Tuning a minibinder against a Bacillaceae galectin domain

The surface this binder covered had three parts: the edge of a beta strand, a helix beside it, and a loop bearing leucine and tyrosine side chains. They belong to a galectin domain-containing protein from Bacillaceae, and the sequence used may be just one domain of it.

Target sequence: MVIVLNNHELIARDVKLKDQNEKTELSFYFKVTSETYHDITVLLYENDFRVQIPEKNITFSATIGQYATSINNLYEEGKEGDFFLLLVEK

The starting minibinder, 69 residues long: SKSARLRSYLRFLAFTAKQAIELNPDDNSEKFKGFRKALEILENGEGEKADKEAFSYFERFEYITVNNQ

The predicted pose of the binder on its target:
Amino acid sequence: MVIVLNNHELIARDVKLKDQNEKTELSFYFKVTSETYHDITVLLYENDFRVQIPEKNITFSATIGQYATSINNLYEEGKEGDFFLLLVEK
Amino acid sequence: SKSARLRSYLRFLAFTAKQAIELNPDDNSEKFKGFRKALEILENGEGEKADKEAFSYFERFEYITVNNQ
């Protein structure tokens, strides 16, 4: 599933979309590699997103409620890891 | 190089672990003790041996989780 955060297009897995306390919560995983894990620091710094889910015609504004990085050997070429985001509607 | 890539990845893990510790300063679990030990090694040591030792304290765990709420 494609999820767009500002200008960052992500291929999301295990997508969960819920309404909690009258606010939308969106959580998902995406793959990171030895070439892309640095891009995560940009996302963490922005922490203010126009969230788009084109397949569902959904758009909302959100901040990061939680994040997690898998611990892998991403210093080796060809290795993959996972990153988790939980976004909370503003 | 492989050593440079390991150091770069450790900086990423260290950044994430520092955020987790800052939000949970009283966490004395084995996980957080491990993160603090890894950070100490990186602050006090140089070279591939120190990097591999610090990484060993991270790789015991599957994730570093940071709760902003």

All structures and effects on binding described here were predicted by a model, and none was measured in a lab.

The binder's first helix lay against target Tyr37 and the loop from Ile71 to Tyr75, while its C-terminal strand paired with the target's backbone from Gly65 to Ile71. Each mutant was made from, and compared with, the best sequence so far, called the working design.

The predicted outcome for E62K, set against the starting sequence, was a gain. Glutamate and lysine at this binder loop position made the same backbone hydrogen bond with target Ile71, and binder Tyr63 lost its contact with target Ala68. The charge reversal may have mattered, but the contacts did not explain the gain. This mutant became the working design.

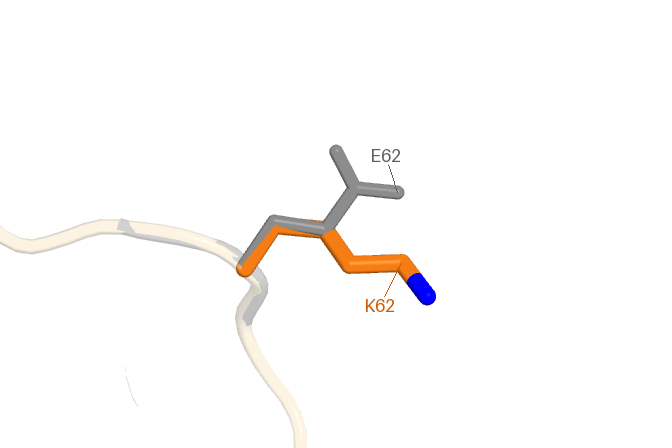
E62K, with the old side chain in gray and the new in orange; target residues, blue in close-ups, are too distant to appear here. Each close-up shows one of several predicted models, with close polar atoms joined by dashes; the text follows the consensus of the predictions, so the two can differ.

In silico, L6N lowered affinity sharply. Leucine in the first helix had rested on target Tyr75, whereas asparagine met Leu74 instead. Next door, binder Arg5 lost its hold on Tyr75 too. New contacts formed elsewhere, but a small polar amide was probably a poor replacement for leucine against an aromatic ring.

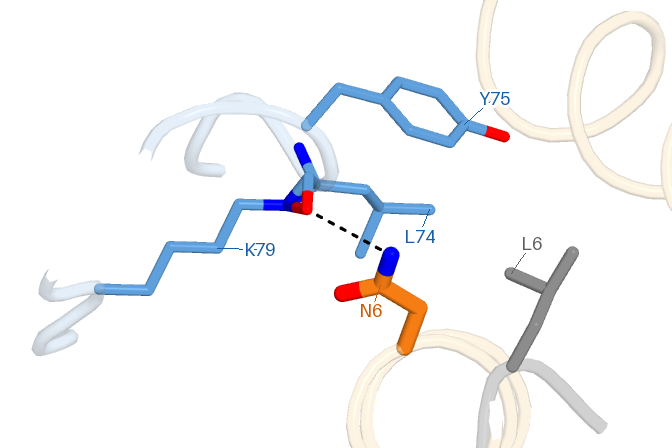
L6N beside target Leu74, Tyr75 and Lys79.

Y9I modified the same helix, and predicted affinity fell steeply. The tyrosine had nestled among target Tyr37, Asn72, Leu74 and Tyr75 and hydrogen bonded to the backbone of Asn72. The mutant could not be placed reliably on the target. Isoleucine, shorter and without a ring or hydroxyl, presumably could not bridge the target's helix and loop.

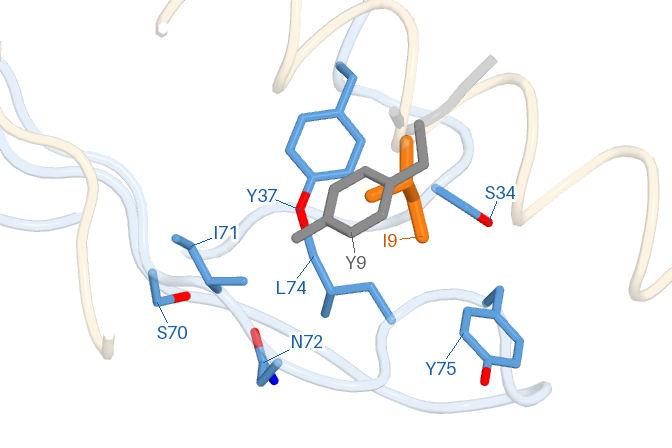
Y9I among target residues including Tyr37, Asn72, Leu74 and Tyr75.

For R5A, the computed result was a large loss. Alanine still touched target Tyr75 but gave up the hydrogen bond that arginine had sent from the first helix to that residue's backbone. Binder Phe15 picked up target Leu44 and Tyr45, apparently too little to make up for it.

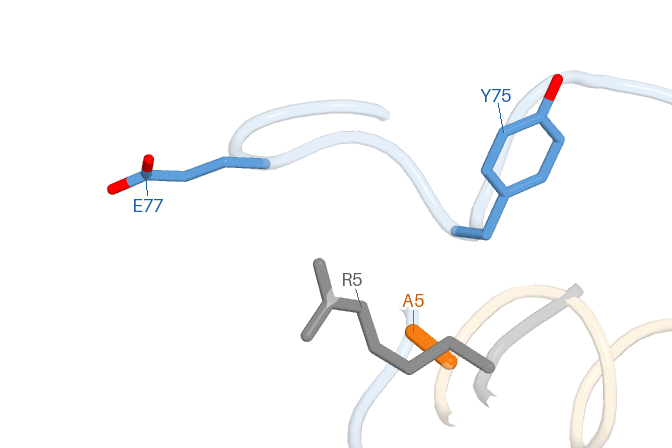
R5A near target Tyr75 and Glu77.

The model indicated that V66Y should greatly weaken binding. Valine in the binder's strand had paired backbone to backbone with target Tyr67 and leaned against it. With tyrosine there, no dependable complex emerged, perhaps because the larger ring crowded the paired strands.

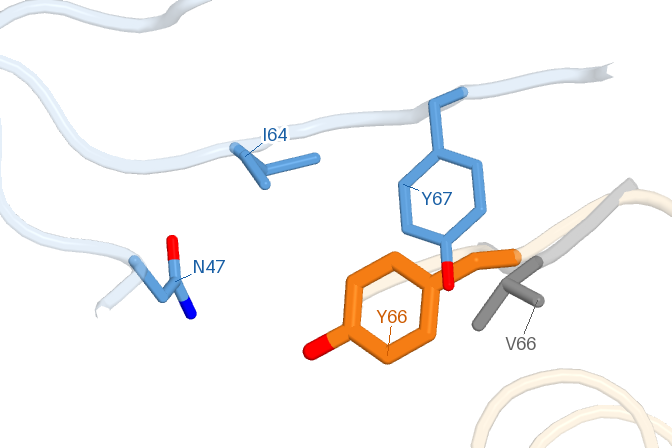
V66Y with target Asn47, Ile64 and Tyr67.

L13S/Y63M changed the first helix and the strand together, and expected affinity dropped a long way. Binder Leu13 had covered target Ile71, and binder Tyr63 had lain over target Thr69 and Ser70. The mutant's position on the target was uncertain. Losing either the hydrophobic cover or the ring could have been responsible.

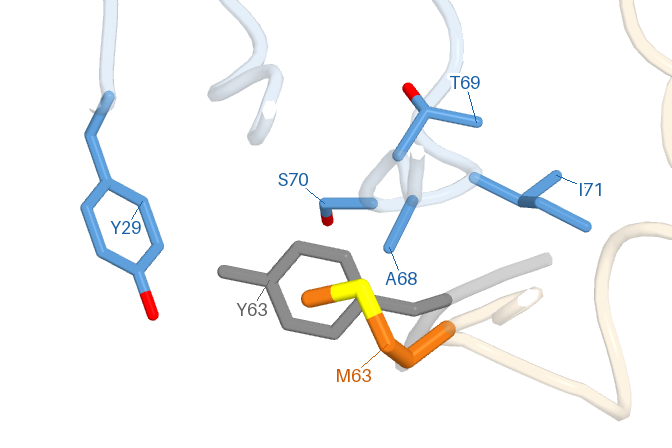
Y63M, from L13S/Y63M, near target Tyr29, Thr69 and Ser70.

Against the working design, S8P was a predicted loss. Serine had hydrogen bonded to target Tyr37 and His38, while proline only grazed Tyr37. Proline also lacks the backbone NH that a helix relies on, so strain in the first helix may have mattered more than the missing bonds.

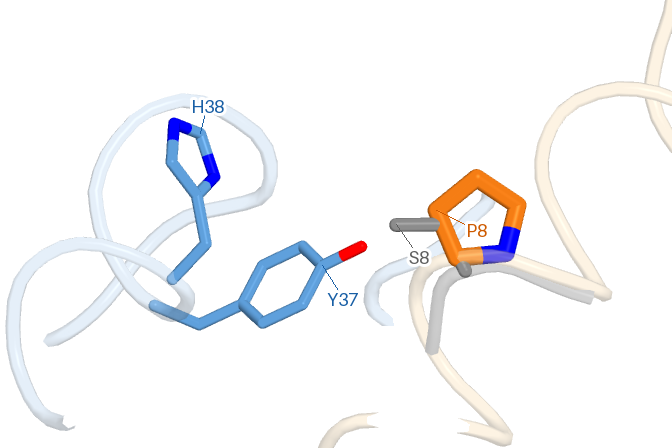
S8P facing target Tyr37 and His38.

By computation, F12Q/Q69T reduced affinity severely. Binder Phe12 had reached from the first helix into a patch formed by target Tyr37, Ile40, Thr41 and Thr69, and the binder's terminal Gln69 had touched target Gly65. The model found no convincing arrangement for the mutant. Putting a polar amide in place of the ring was the likelier cause, although neither mutation was tried alone.

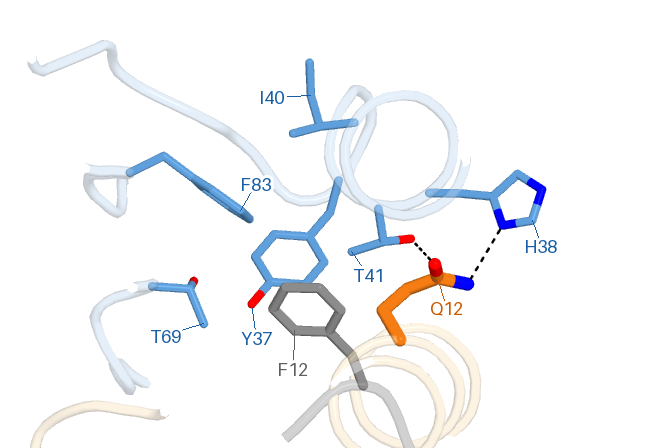
F12Q, from F12Q/Q69T, with target residues including Tyr37, Ile40, Thr41 and Thr69.

T65M altered the strand, and modelled affinity held about steady. Methionine lay against target Gln66 and Ala68 just as threonine had, so its extra length found no new partner. The mutation was not kept.

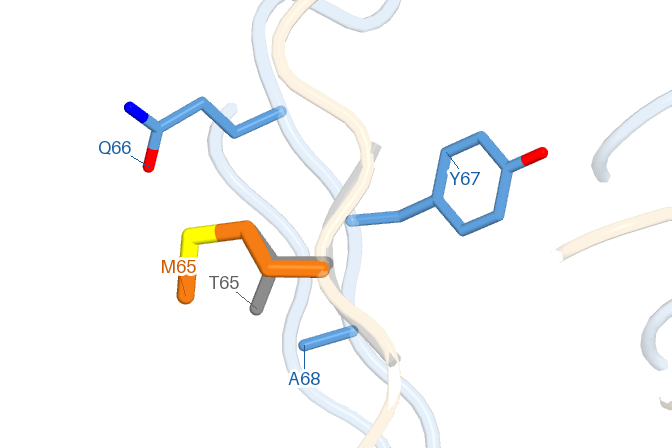
T65M alongside target Gln66, Tyr67 and Ala68.

The computed outcome for Y63W was a gain. Tyrosine at this strand position had contacted only target Thr69 and Ser70. Tryptophan kept both and added Tyr29, Ala68 and Asp82, suggesting that its double ring was broad enough to reach past the edge strand onto neighboring ones. Trp63 joined Lys62 in the working design.

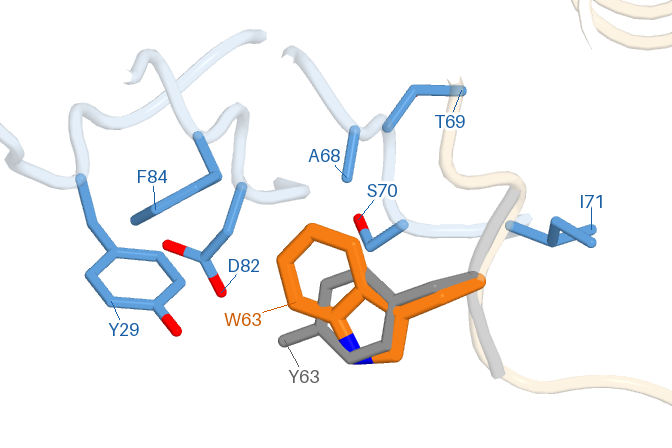
Y63W with target residues including Tyr29, Ala68, Thr69, Ser70 and Asp82.

In the model, I64T/T65L cut affinity drastically. Binder Ile64 had shared a backbone hydrogen bond with target Thr69 and pressed against Thr69 and Ile71, while binder Thr65 met target Gln66 and Ala68. No trustworthy placement was found for the mutant. The smaller, more polar threonine at 64 may have loosened the packing, but its effect could not be separated from the leucine's.

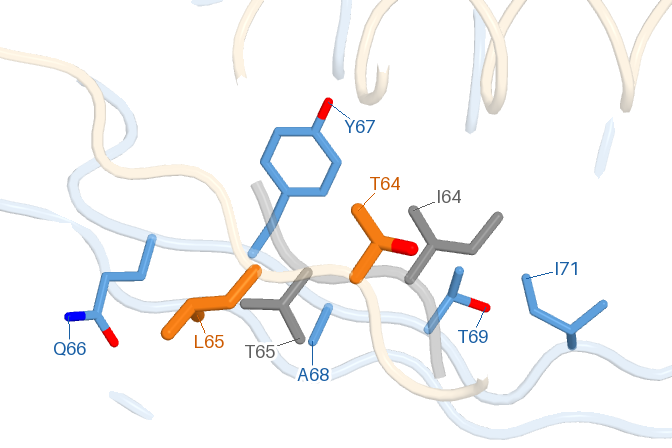
I64T/T65L opposite target Gln66 through Thr69 and Ile71.

With S8D in the first helix, predicted affinity stayed roughly level, and the working design kept its serine. Aspartate merely brushed target Tyr37 and His38, where serine had made hydrogen bonds. Those bonds therefore seemed dispensable, which supported the idea that proline's trouble lay in the backbone.

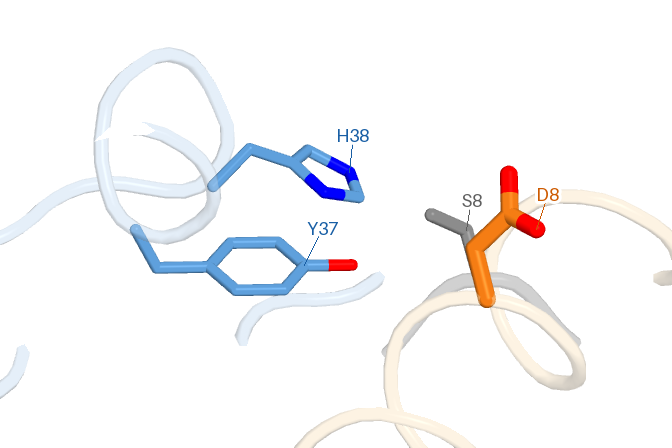
S8D next to target Tyr37 and His38.

E59K came out as a predicted gain over the working design. In this comparison, both glutamate and lysine in the third helix made only glancing contact with target Ile71 and Asn73, so the contacts offered no explanation. It was the second favorable swap of glutamate for lysine, hinting at a longer-range effect of charge. Lys59 was carried forward.

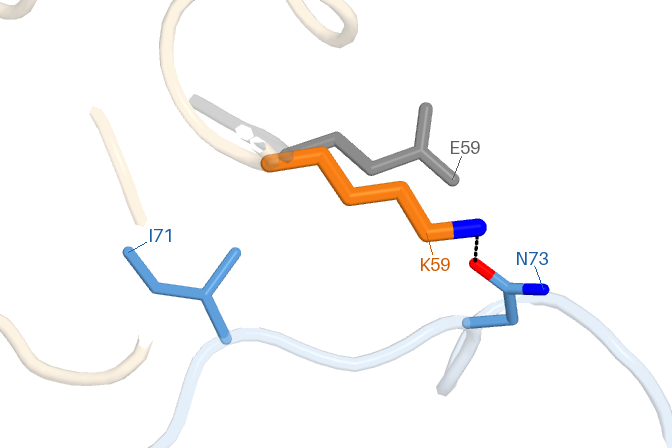
E59K near target Ile71 and Asn73.

According to the prediction, S8F/I64T should bind far more weakly. Binder Ser8 had by now been only skimming target Tyr37, while binder Ile64 still sat against target Thr69 and Ile71. The mutant had no well-defined position. Both mutants containing I64T had ended this way, casting suspicion on the threonine, though a bulky ring at position 8 could also have contributed.

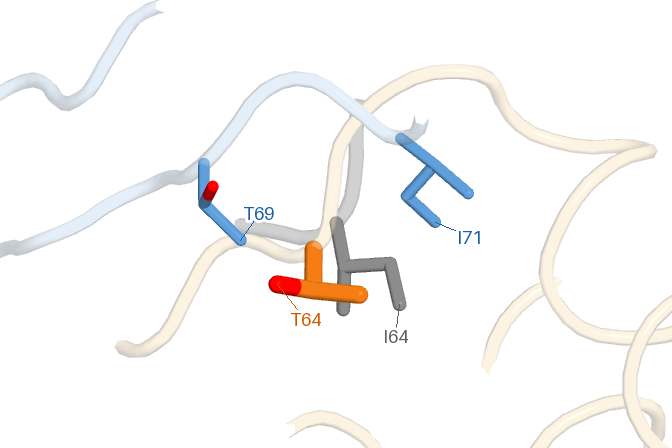
I64T, from S8F/I64T, with target Thr69 and Ile71.

Y9F/F12Q replaced two aromatic residues of the first helix, and computed affinity plunged. Without a hydroxyl, binder Phe9 lost the bond to the backbone of target Asn72 and retained only Tyr37 and Leu74. Binder Gln12 touched target Tyr37 and His38 but let go of Ile40, Thr41 and Thr69. Both sites lost packing, so neither mutation could take the blame alone.

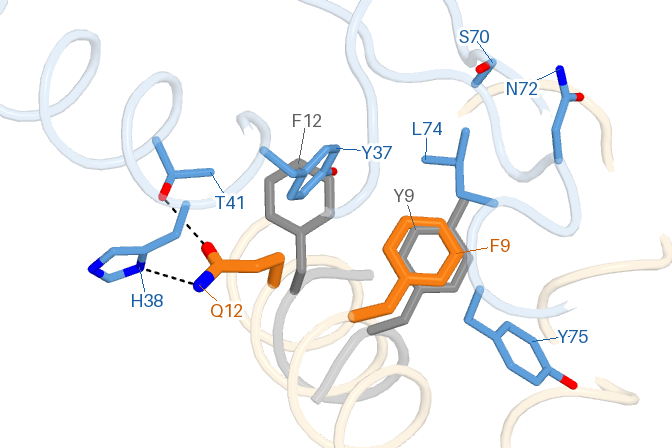
Y9F/F12Q amid target residues including Tyr37, His38, Thr41, Asn72 and Leu74.

The modelled result for L6Y was a heavy loss. Tyrosine rested on target Tyr75 as leucine had, and binder Ser8 and Tyr9 even gained hydrogen bonds, so the contacts did not account for it. Taken with L6N, it suggested that this site preferred leucine's particular size and nonpolar shape.

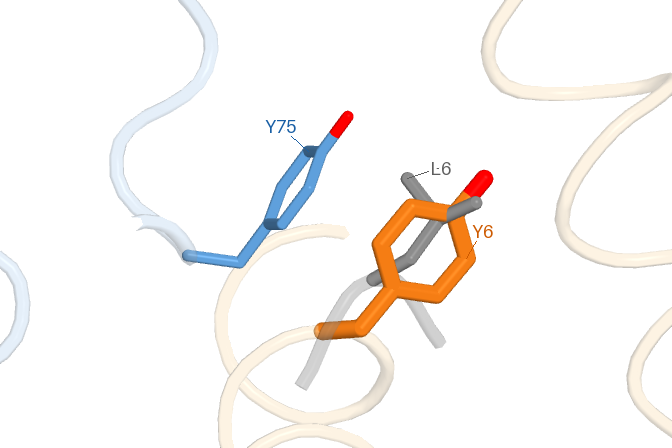
L6Y beside target Tyr75.

In silico, I64F weakened binding greatly. Isoleucine had fitted against target Thr69 and Ile71, and with phenylalanine the model could not settle on a complex. Hydrophobicity alone seemed insufficient here, since a rigid ring may not fit where the strands draw together.

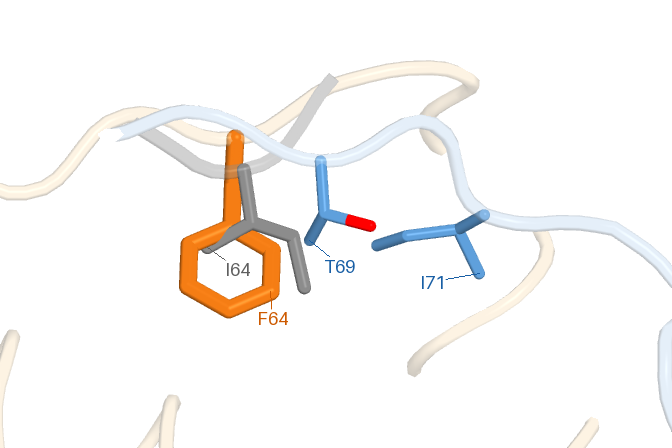
I64F opposite target Thr69 and Ile71.

T16M/G34A modified the first two helices, and predicted affinity rose. Binder Thr16 had touched only target Thr69, whereas the long, flexible methionine also reached Tyr67, Ala68 and Phe83, a largely hydrophobic group well suited to it. Binder position 34 had no consistent target contact before or after, though alanine in place of glycine can steady a helix. Either mutation could have helped, and both entered the working design.

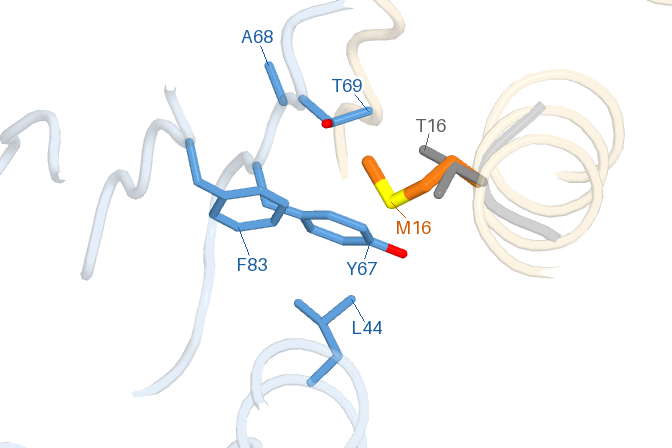
T16M, from T16M/G34A, with target Leu44, Tyr67, Ala68, Thr69 and Phe83.

For F15S/I64M, the predicted outcome was a wash. Serine gave up the faint contact of binder Phe15 with target Leu44 and Tyr45. Methionine kept the backbone bond to target Thr69 and the packing against Ile71, though it no longer packed against Thr69, and binder Gln19 gained a hydrogen bond to target Tyr67. A flexible nonpolar chain may have fitted where a ring had not, or the two mutations may have offset each other. Neither was kept.

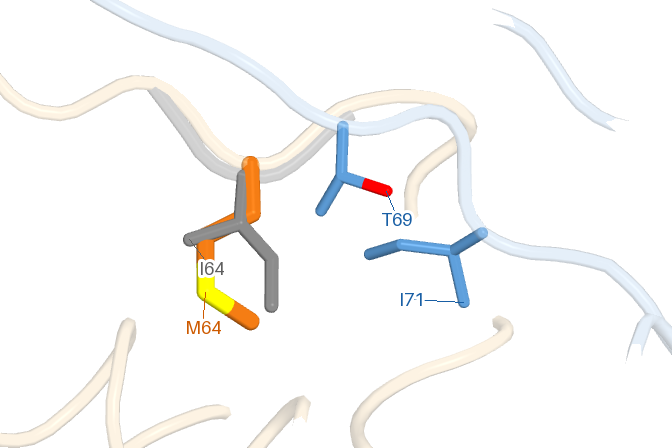
I64M, from F15S/I64M, beside target Thr69 and Ile71.

The best design overall carried T16M/G34A/E59K/E62K/Y63W. It was predicted to bind far better than the start, and its interface was modelled with confidence. In that complex, binder Lys59 hydrogen bonded to target Asn73, and binder Lys2 formed a salt bridge with target Glu76.

Final sequence: SKSARLRSYLRFLAFMAKQAIELNPDDNSEKFKAFRKALEILENGEGEKADKEAFSYFKRFKWITVNNQ

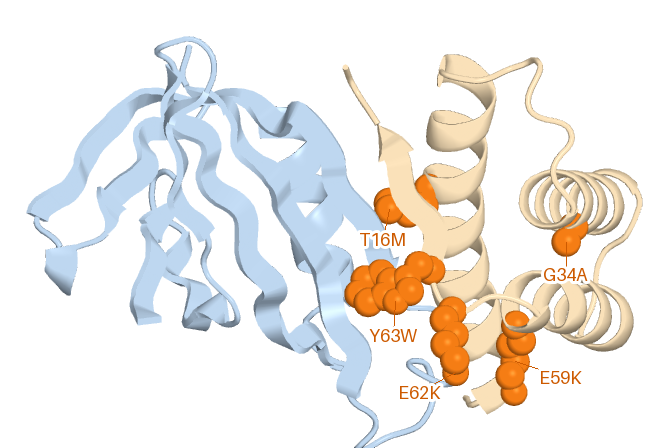
The whole final complex, with the target in pale blue, the binder in pale orange and the side chains that differ from the start as orange spheres.

The predictions favored a binder that held this target with both a helix and a strand. On the helix, that meant Arg5 bonding to the backbone of target Tyr75, Leu6 resting on the same residue, Tyr9 spanning the target's helix and loop, and probably an aromatic ring at 12. On the strand, they favored a compact valine at 66, a nonpolar aliphatic chain at 64 and a broad tryptophan at 63. They also preferred lysine to glutamate at binder positions 59 and 62, and rewarded methionine at 16 together with alanine at 34.

Binder positions 8 and 65 had some latitude, accepting aspartate and methionine respectively. The predictions argued against proline at 8, against shortening Arg5 or Tyr9, against polar replacements for the hydrophobic residues at the heart of the interface, and against aromatic rings at 6, 64 or 66.